# Minibinder variants against Avd

A phenylalanine on one helix of Avd, a bacterial diversity-generating retroelement protein, sat in the middle of the binding site examined here, surrounded by aliphatic side chains and a rim of charged ones.

Target sequence: MSACRPRTGQSHRRNAGRRGSRARRERNDEEQDKLVILTRCFDLLAWLVPKSETFPRAHRHTVVQRLVDSALDFQELLFRARKATGTTRRQRLQEADARLDQLRLYLRLAHHWHWLNDGQYEHVGRLVAELGRLLGGWVRQESERRSTPG

Starting minibinder, 91 residues: MSEETKKVLKAYNEFMEKLEKMADKKDPDDIISFFLDFVEELSNMLKGLKKAGKYGKADEKEPSTVEIIFKVQKIAQKRVLEIFEEKRKKE

In silico complex, binder last:
């Protein structure tokens, strides 16, 4: 069963309040999803960056740096994916997924070493889990576009 | 105030001024794109601070440039969402 839909919304105007055109609504949902994942990524950084300053200084230039870089690189890859299309976008999203996995690993280590208590680990775990779900949704959207190539 | 913080606040002020001017005239998608361009600019400043070794607190008596980046992003995001709600109510 093909999920192919010819969709091209015209430029949006949304003051009507009803459903509006299907193309408009679909485009709004896509832009809203990018708004959500990119702002949630900033929420993660807003929590993680100050927290990482409390970690032991002996590890600042090794594990802590890698932890924070994983999150920063994840964010950068999302912005690059936003501005890319086609294969390049899909590659950036795959790279972002790998950086999210690296972040999960370092957060688990930080928890194991008691740099994060149980509550803090659960909190950041929820943030990362949400980012993972949002990224997965974006990846699926891109896979559907590949299934209906130009 | 550091030169980096002045750059953040200048970018924030320019963004907010333009945002208010476009709020009534532009579709939500254009406003979202404009906001996301601003968030990307803040992200680049954040990465630049890390590269320069100015990432952590340099002086415990003042908010760091990093803290200011996070604050202005939250304020800008809140204003964008308020604009969307105001546009919806004009229906």
């Amino acid at each position: 069963m093909s999920a192919c839909r010819p969709r091209t919304g015209q430029s949006h105007r949304r003051n009507a309040g009803r459903r509006g055109s299907r193309a408009r609504r679909e485009r709004n949902d896509e832009e809203q999803d990018k708004l959500v994942i990119l702002t949630r990524c900033f929420d993660l950084l807003a929590w993680l960056v100050p927290k990482s300053e409390t970690f032991p200084r002996a590890h600042r230039h090794t594990v802590v740096q890698r932890l924070v870089d994983s999150a920063l690189d994840f964010q950068e890859l999302l912005f690059r994916a936003r501005k890319a299309t086609g294969t390049t976008r899909r590659q950036r999203l795959q790279e972002a997924d790998a950086r999210l996995d690296q972040l999960r690993l370092y957060l688990r280590l930080a928890h194991h070493w008691h740099w994060l208590n149980d509550g803090q680990y659960e909190h950041v775990g929820r943030l990362v889990a949400e980012l993972g779900r949002l990224l997965g949704g974006w990846v699926r959207q891109e896979s559907e576009r590949r299934s209906t190539p130009g | 105030m550091s030169e980096e913080t002045k750059k953040v606040l200048k970018a924030y002020n320019e963004f907010m001024e333009k945002l208010e001017k476009m709020a009534d005239k532009k579709d939500p998608d254009d406003i979202i794109s404009f906001f996301l361009d601003f968030v990307e600019e803040l992200s680049n400043m954040l990465k630049g601070l890390k590269k320069a070794g100015k990432y952590g607190k340099a002086d415990e008596k003042e908010p760091s440039t990093v803290e200011i980046i996070f604050k202005v992003q939250k304020i800008a995001q809140k204003r964008v969402l308020e604009i969307f709600e105001e546009k919806r109510k004009k229906e």

All structures and binding effects described here were inferred by computation, and none was measured.

The starting binder used helices 2 and 3, gathering Val39, Leu42, Ile69, Phe70 and Gln73 around that phenylalanine, target Phe42. Each trial was compared with the parent, meaning the best design up to that point, and mutations were carried forward only where stated.

## I32Y

The I32Y mutation diminished predicted binding. On binder helix 2, Ile32 had rested against target Glu31 and Leu35. Tyrosine kept both neighbours and added target Gln32, so the contacts did not explain the decline.

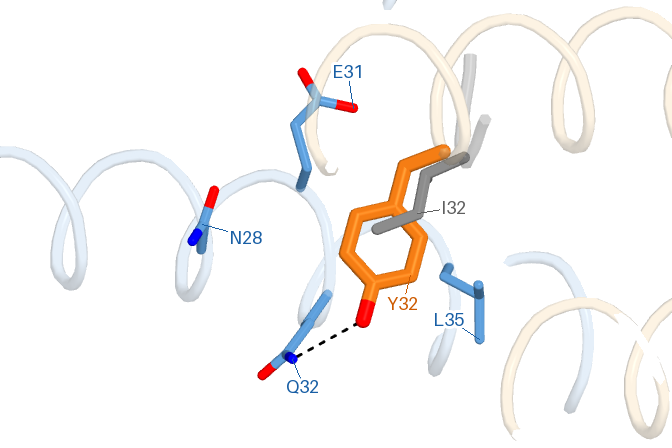
I32Y, with the old side chain in gray, the new one in orange, and target Asn28, Glu31, Gln32 and Leu35 in blue. Only one of the repeated predictions is pictured each time, with dashes for its possible hydrogen bonds; the discussion ignores those that don't recur across predictions.

## Q77S

The Q77S variant was expected to bind much more weakly than the parent. Binder Gln77 reached from helix 3 to lie against target Thr39, which serine only grazed. Both side chains are polar, so the missing property was probably length.

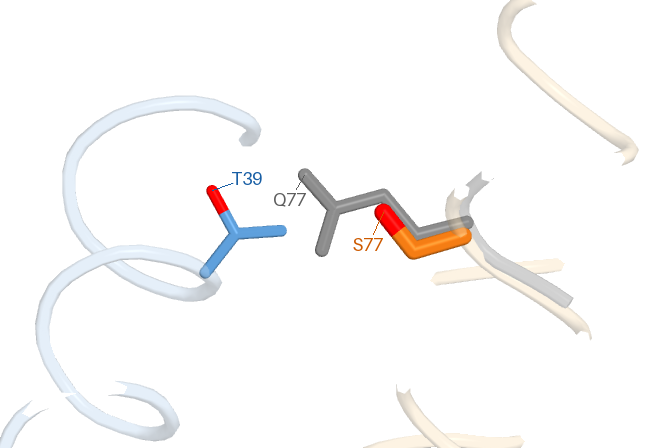
Q77S beside target Thr39.

## F70Y

In the model, the F70Y variant engaged the target less strongly than the parent did. Phe70, on binder helix 3, occupied a hydrophobic patch of target Phe42, Leu45, Ala46 and Val49. Tyrosine kept these contacts and hydrogen-bonded to the Leu45 backbone, while binder Ile69 lost touch with target Phe42. The new bond may not have repaid the cost of burying a hydroxyl.

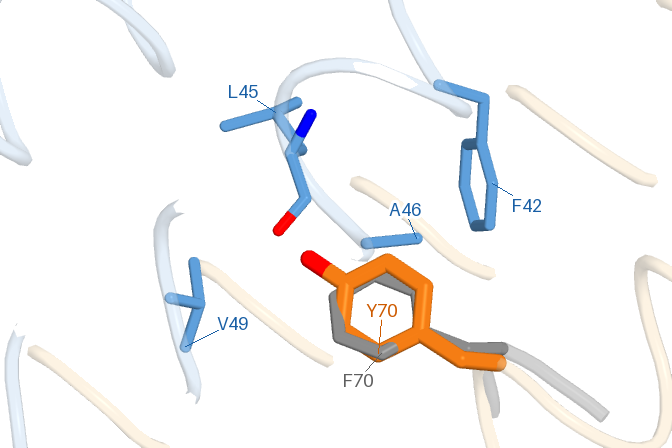
F70Y with target Phe42, Leu45, Ala46 and Val49.

## D27T/E91L

Next to the parent, D27T/E91L was predicted to bind about equally well. Both binder positions lay in loops and made no lasting contact with the target before or after, which probably explains why removing two acids mattered so little.

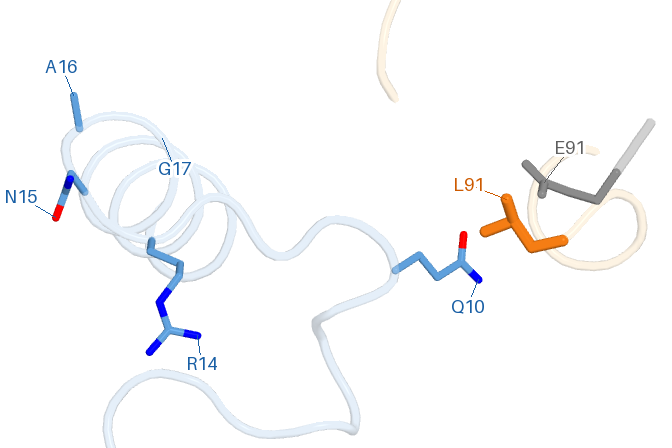
E91L with target Gln10, Arg14, Asn15, Ala16 and Gly17.

## F70S

The computed verdict on F70S was strongly detrimental. Where the binder's ring had covered four hydrophobic target residues, serine only brushed Phe42 and Ala46. A new contact between binder Val66 and target Pro50 apparently could not replace that much nonpolar surface.

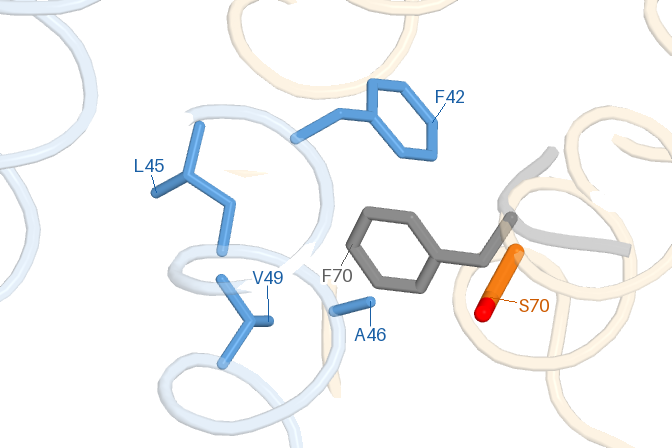
F70S with target Phe42, Leu45, Ala46 and Val49.

## L36M

For L36M, predicted binding was sharply down. Leu36, on binder helix 2, nestled among target Lys34, Leu35, Leu38 and Arg82, and methionine met the same four. Elsewhere, binder Ser33 gained a hydrogen bond to target Arg82, and binder Leu42 came away from target Phe42. Branched leucine may have fitted this niche better than the longer, more flexible methionine.

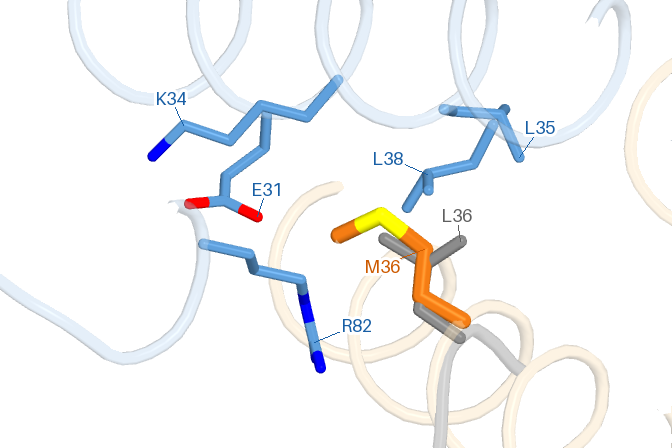
L36M among target Glu31, Lys34, Leu35, Leu38 and Arg82.

## L36K/D37G

The L36K/D37G pair greatly diminished predicted binding. The variant could not be placed reliably on the target, leaving its contacts unknown. Lysine put a charge where binder Leu36 had sat beside target Lys34 and Arg82. Glycine removed the salt bridges from binder Asp37 to target Arg82 and Lys83, and may have loosened helix 2. Either mutation could have been responsible.

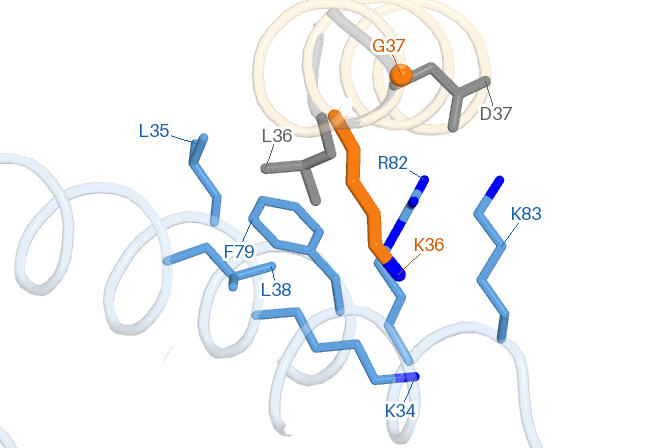
L36K/D37G laid onto the parent's pose, with target Lys34, Leu35, Leu38, Phe79, Arg82 and Lys83.

## F70L

Compared with the parent, F70L was expected to bind far more weakly. Leucine still reached target Phe42 and Val49 but missed Leu45 and Ala46. Several contacts along binder helix 2 also lapsed, and binder Glu67 came near the like-charged target Glu53. Of the four residues seen at binder position 70, phenylalanine fared best, suggesting a need for both a large ring and a nonpolar tip.

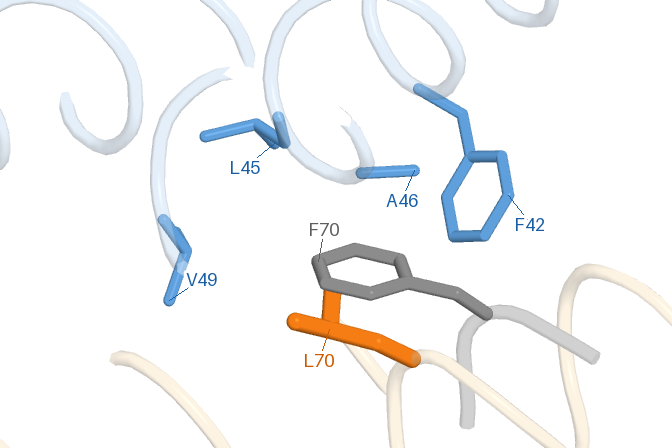
F70L with target Phe42, Leu45, Ala46 and Val49.

## F35Y/Y55W

As modelled, F35Y/Y55W engaged the target about as strongly as the parent did. Binder position 35, on helix 2, kept target Leu35 but lost Thr39, while loop position 55 kept target Val49 but lost Val68. The two aromatic swaps seemed tolerable together, although neither was tried alone.

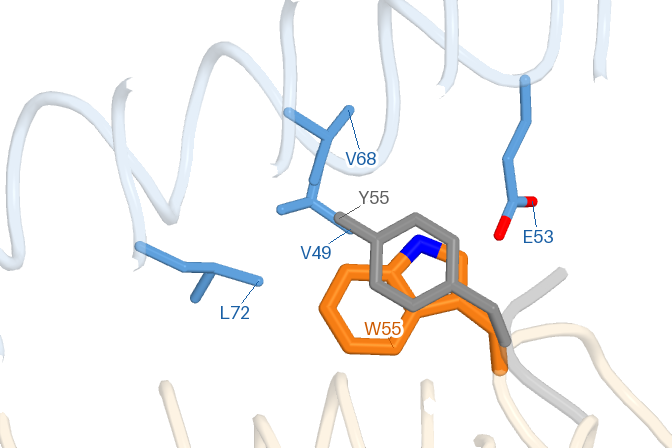
Y55W with target Val49, Glu53, Val68 and Leu72.

## I32Y/D37R

Next to the parent, I32Y/D37R was predicted to bind far worse. No dependable bound arrangement emerged. I32Y alone had cost less, which pointed to additional harm from D37R in this pairing. A likely cause was repulsion, since arginine replaced the binder acid that had paired with target Arg82 and Lys83.

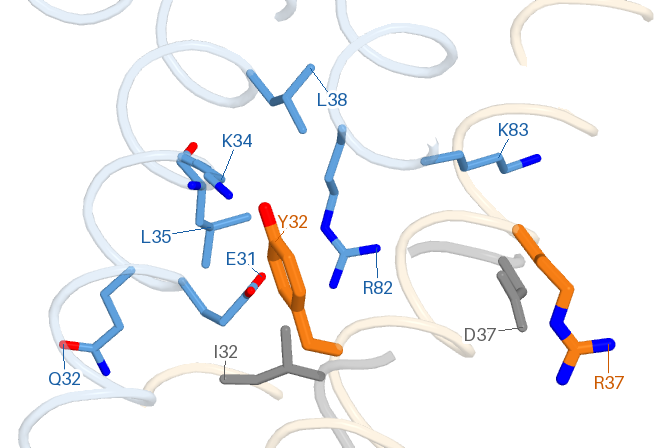
I32Y/D37R with target Glu31, Gln32, Lys34, Leu35, Leu38, Arg82 and Lys83.

## I69Y/E91T

The calculation judged I69Y/E91T detrimental. Ile69, on binder helix 3, had touched target Phe42, whereas tyrosine found no stable partner, and loop position 91 had none before or after. The binder shifted, losing contacts with target Leu35, Thr39 and Arg82 and bringing its Asp29 near the like-charged target Glu31. The bulkier tyrosine was a plausible cause, but it was not tested separately.

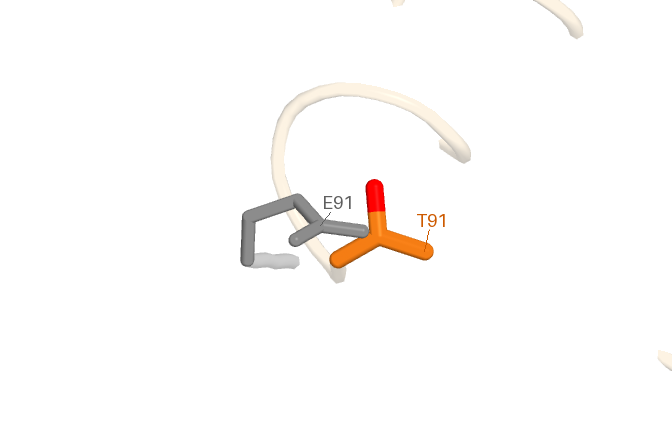
E91T, with the old binder laid onto the new pose and no target residue near enough to draw.

## K87E

For K87E, predicted binding was essentially flat. Neither lysine nor glutamate at this position on binder helix 3 held a target contact. New contacts elsewhere, from binder Ser43 to target Phe42 and binder Phe84 to target Gln32, brought no evident benefit.

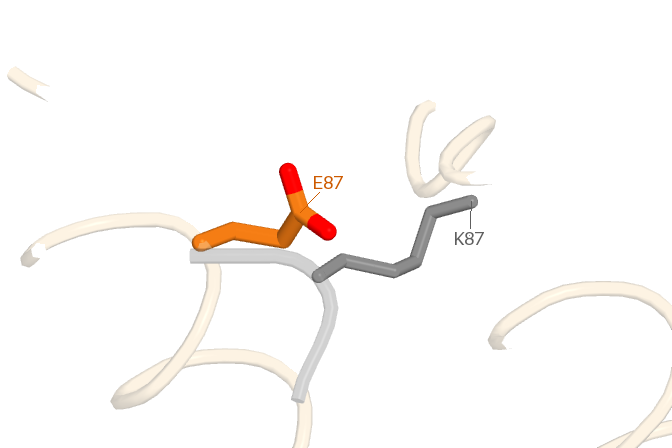
K87E, with no target residue near enough to draw.

## K50L

The K50L mutation enhanced predicted binding. Lys50, on binder helix 2, had lain against target Val68 and Leu72 and formed a salt bridge with Asp69. Leucine instead contacted target Val49 and Leu72, while binder Lys51 took over the bridge to Asp69 and binder Ser43 met target Phe42. The binder thus seemed to gain hydrophobic packing without giving up a charge pair. This variant became the parent.

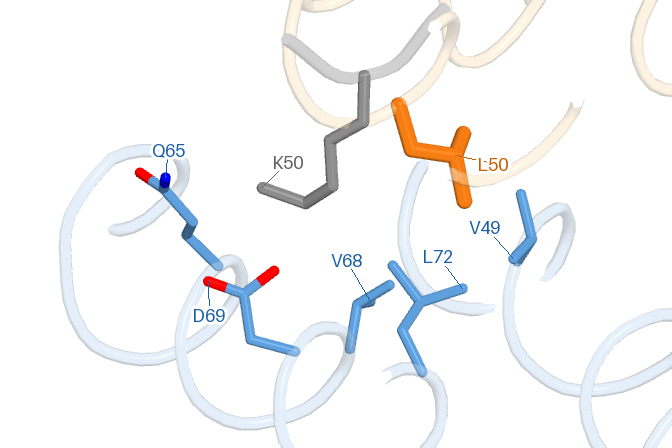
K50L with target Val49, Gln65, Val68, Asp69 and Leu72.

## K74R

The K74R variant was expected to bind more weakly than its K50L parent. There, Lys74 on binder helix 3 formed a salt bridge with target Asp43. Arginine kept the charge but held no contact, and binder Ser43 left target Phe42. The larger guanidinium group may not have suited the geometry of the bridge.

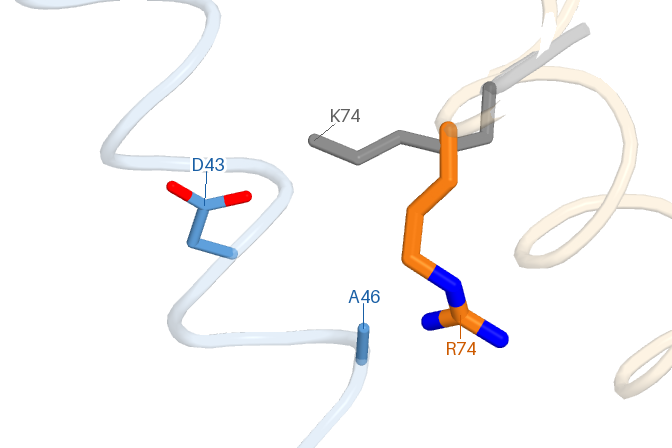
K74R with target Asp43 and Ala46.

## L42F

In the prediction, L42F engaged the target less strongly than the parent did. Leu42, on binder helix 2, had only skimmed target Phe42 in this parent, and the new ring made no lasting contact at all. Binder Val39, Ser43 and Ile69 also lost their hold on target Phe42, suggesting that the extra bulk disturbed the surrounding packing.

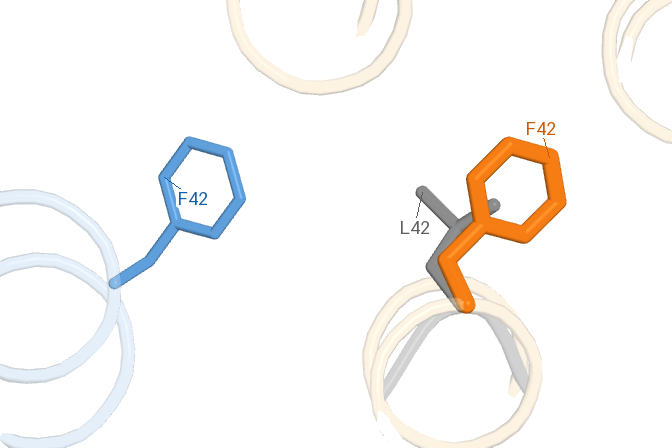
Binder mutation L42F beside target Phe42.

## F84I

Next to the parent, F84I was predicted to bind better. Neither side chain at this position on binder helix 3 touched the target consistently, so the contacts offered no explanation. The mutation was carried forward alongside K50L.

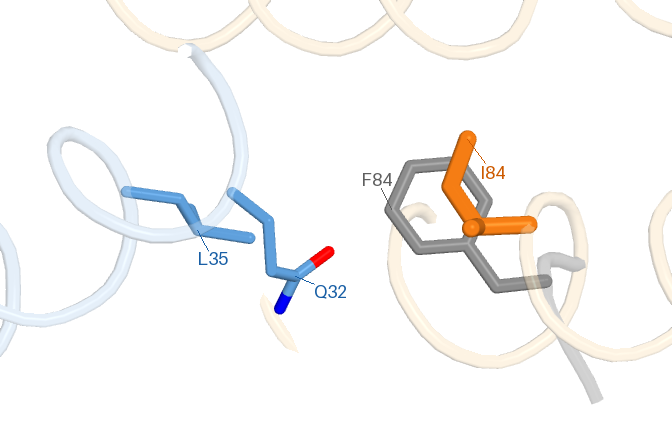
F84I with target Gln32 and Leu35.

## D29A/V39L

The computed verdict on D29A/V39L was beneficial. On binder helix 2, Asp29 had touched target Asn28 and Glu31. Alanine kept both, added target Arg27 and made a backbone hydrogen bond to Asn28. Binder Leu39 lay against target Phe42 and Phe79, as valine had. Binder Asp27 and Pro28 gained contacts and Ser33 traded a hydrogen bond with target Glu31 for one with Arg82, while binder Ile69 and Arg88 each lost a contact.

Removing an acid beside target Glu31 may have eased repulsion, and leucine may have filled the space by the two rings more fully. Their contributions could not be separated, and both joined the parent.

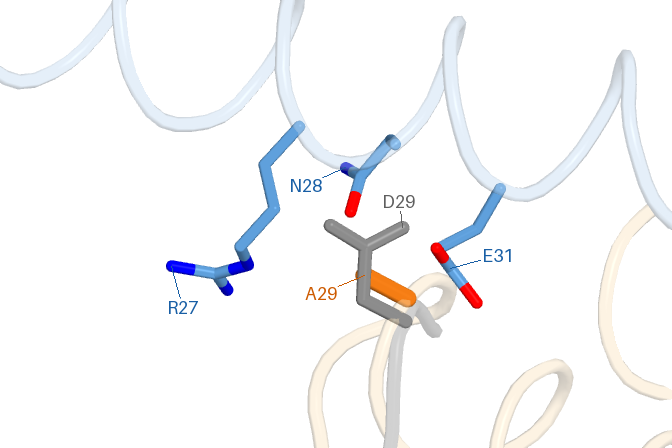
D29A with target Arg27, Asn28 and Glu31.

## P28N

For P28N, predicted binding was about level with the parent. Pro28, at the start of binder helix 2, had leaned on target Asn28, which the new asparagine scarcely reached. Binder Leu81 also lost target Leu35. Neither contact appeared essential, and the parent kept its proline.

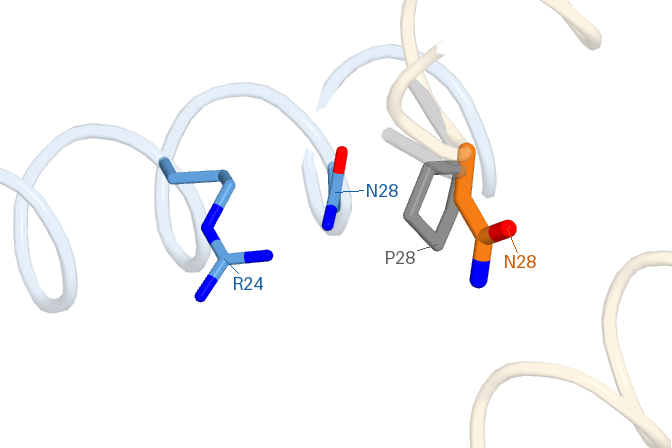
Binder mutation P28N with target Arg24 and Asn28.

## D29A/V39L/K50L/F84I

The best design overall carried D29A/V39L/K50L/F84I. It was predicted to bind far better than the starting design, and its interface was modelled with confidence.

Final sequence: MSEETKKVLKAYNEFMEKLEKMADKKDPADIISFFLDFLEELSNMLKGLLKAGKYGKADEKEPSTVEIIFKVQKIAQKRVLEIIEEKRKKE

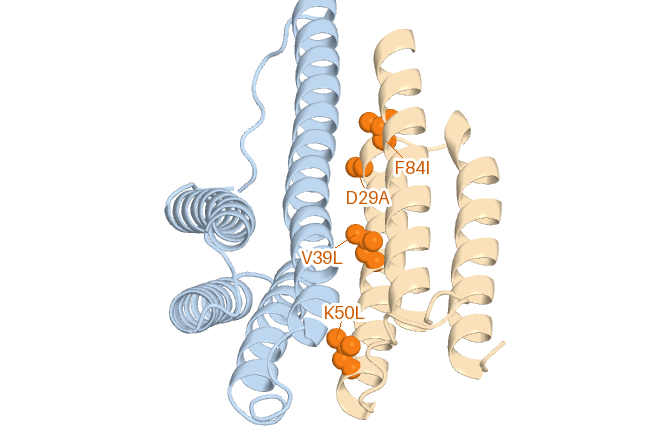
The final complex, with the target in pale blue, the binder in pale orange and the side chains that differ from the start as orange spheres.

## What Avd wants from a binder

The predictions favored closely fitted nonpolar side chains at the centre of the site. Binder position 70 did best with phenylalanine over target Phe42, Leu45, Ala46 and Val49, and position 36 with leucine beside target Leu35 and Leu38. Binder position 77 appeared to need the reach of glutamine to meet target Thr39, and position 50 preferred leucine to lysine near target Val49 and Leu72. Binder Ala29 and Leu39 were favored as a pair, and Ile84 for reasons that remained unclear.

At the rim, the favored design matched charges, pairing binder Asp37 with target Arg82 and binder Lys74 with target Asp43. Its Glu40 and Lys47 also paired with target Lys83 and Glu76, though neither was varied.

The predictions argued against smaller side chains at binder positions 70 and 77, a hydroxyl on the ring at 70, methionine at 36, tyrosine at 32, phenylalanine at 42 and arginine at 74. Lysine at 36, loss of the acid at 37 and tyrosine at 69 were also disfavored, but only as parts of double mutations.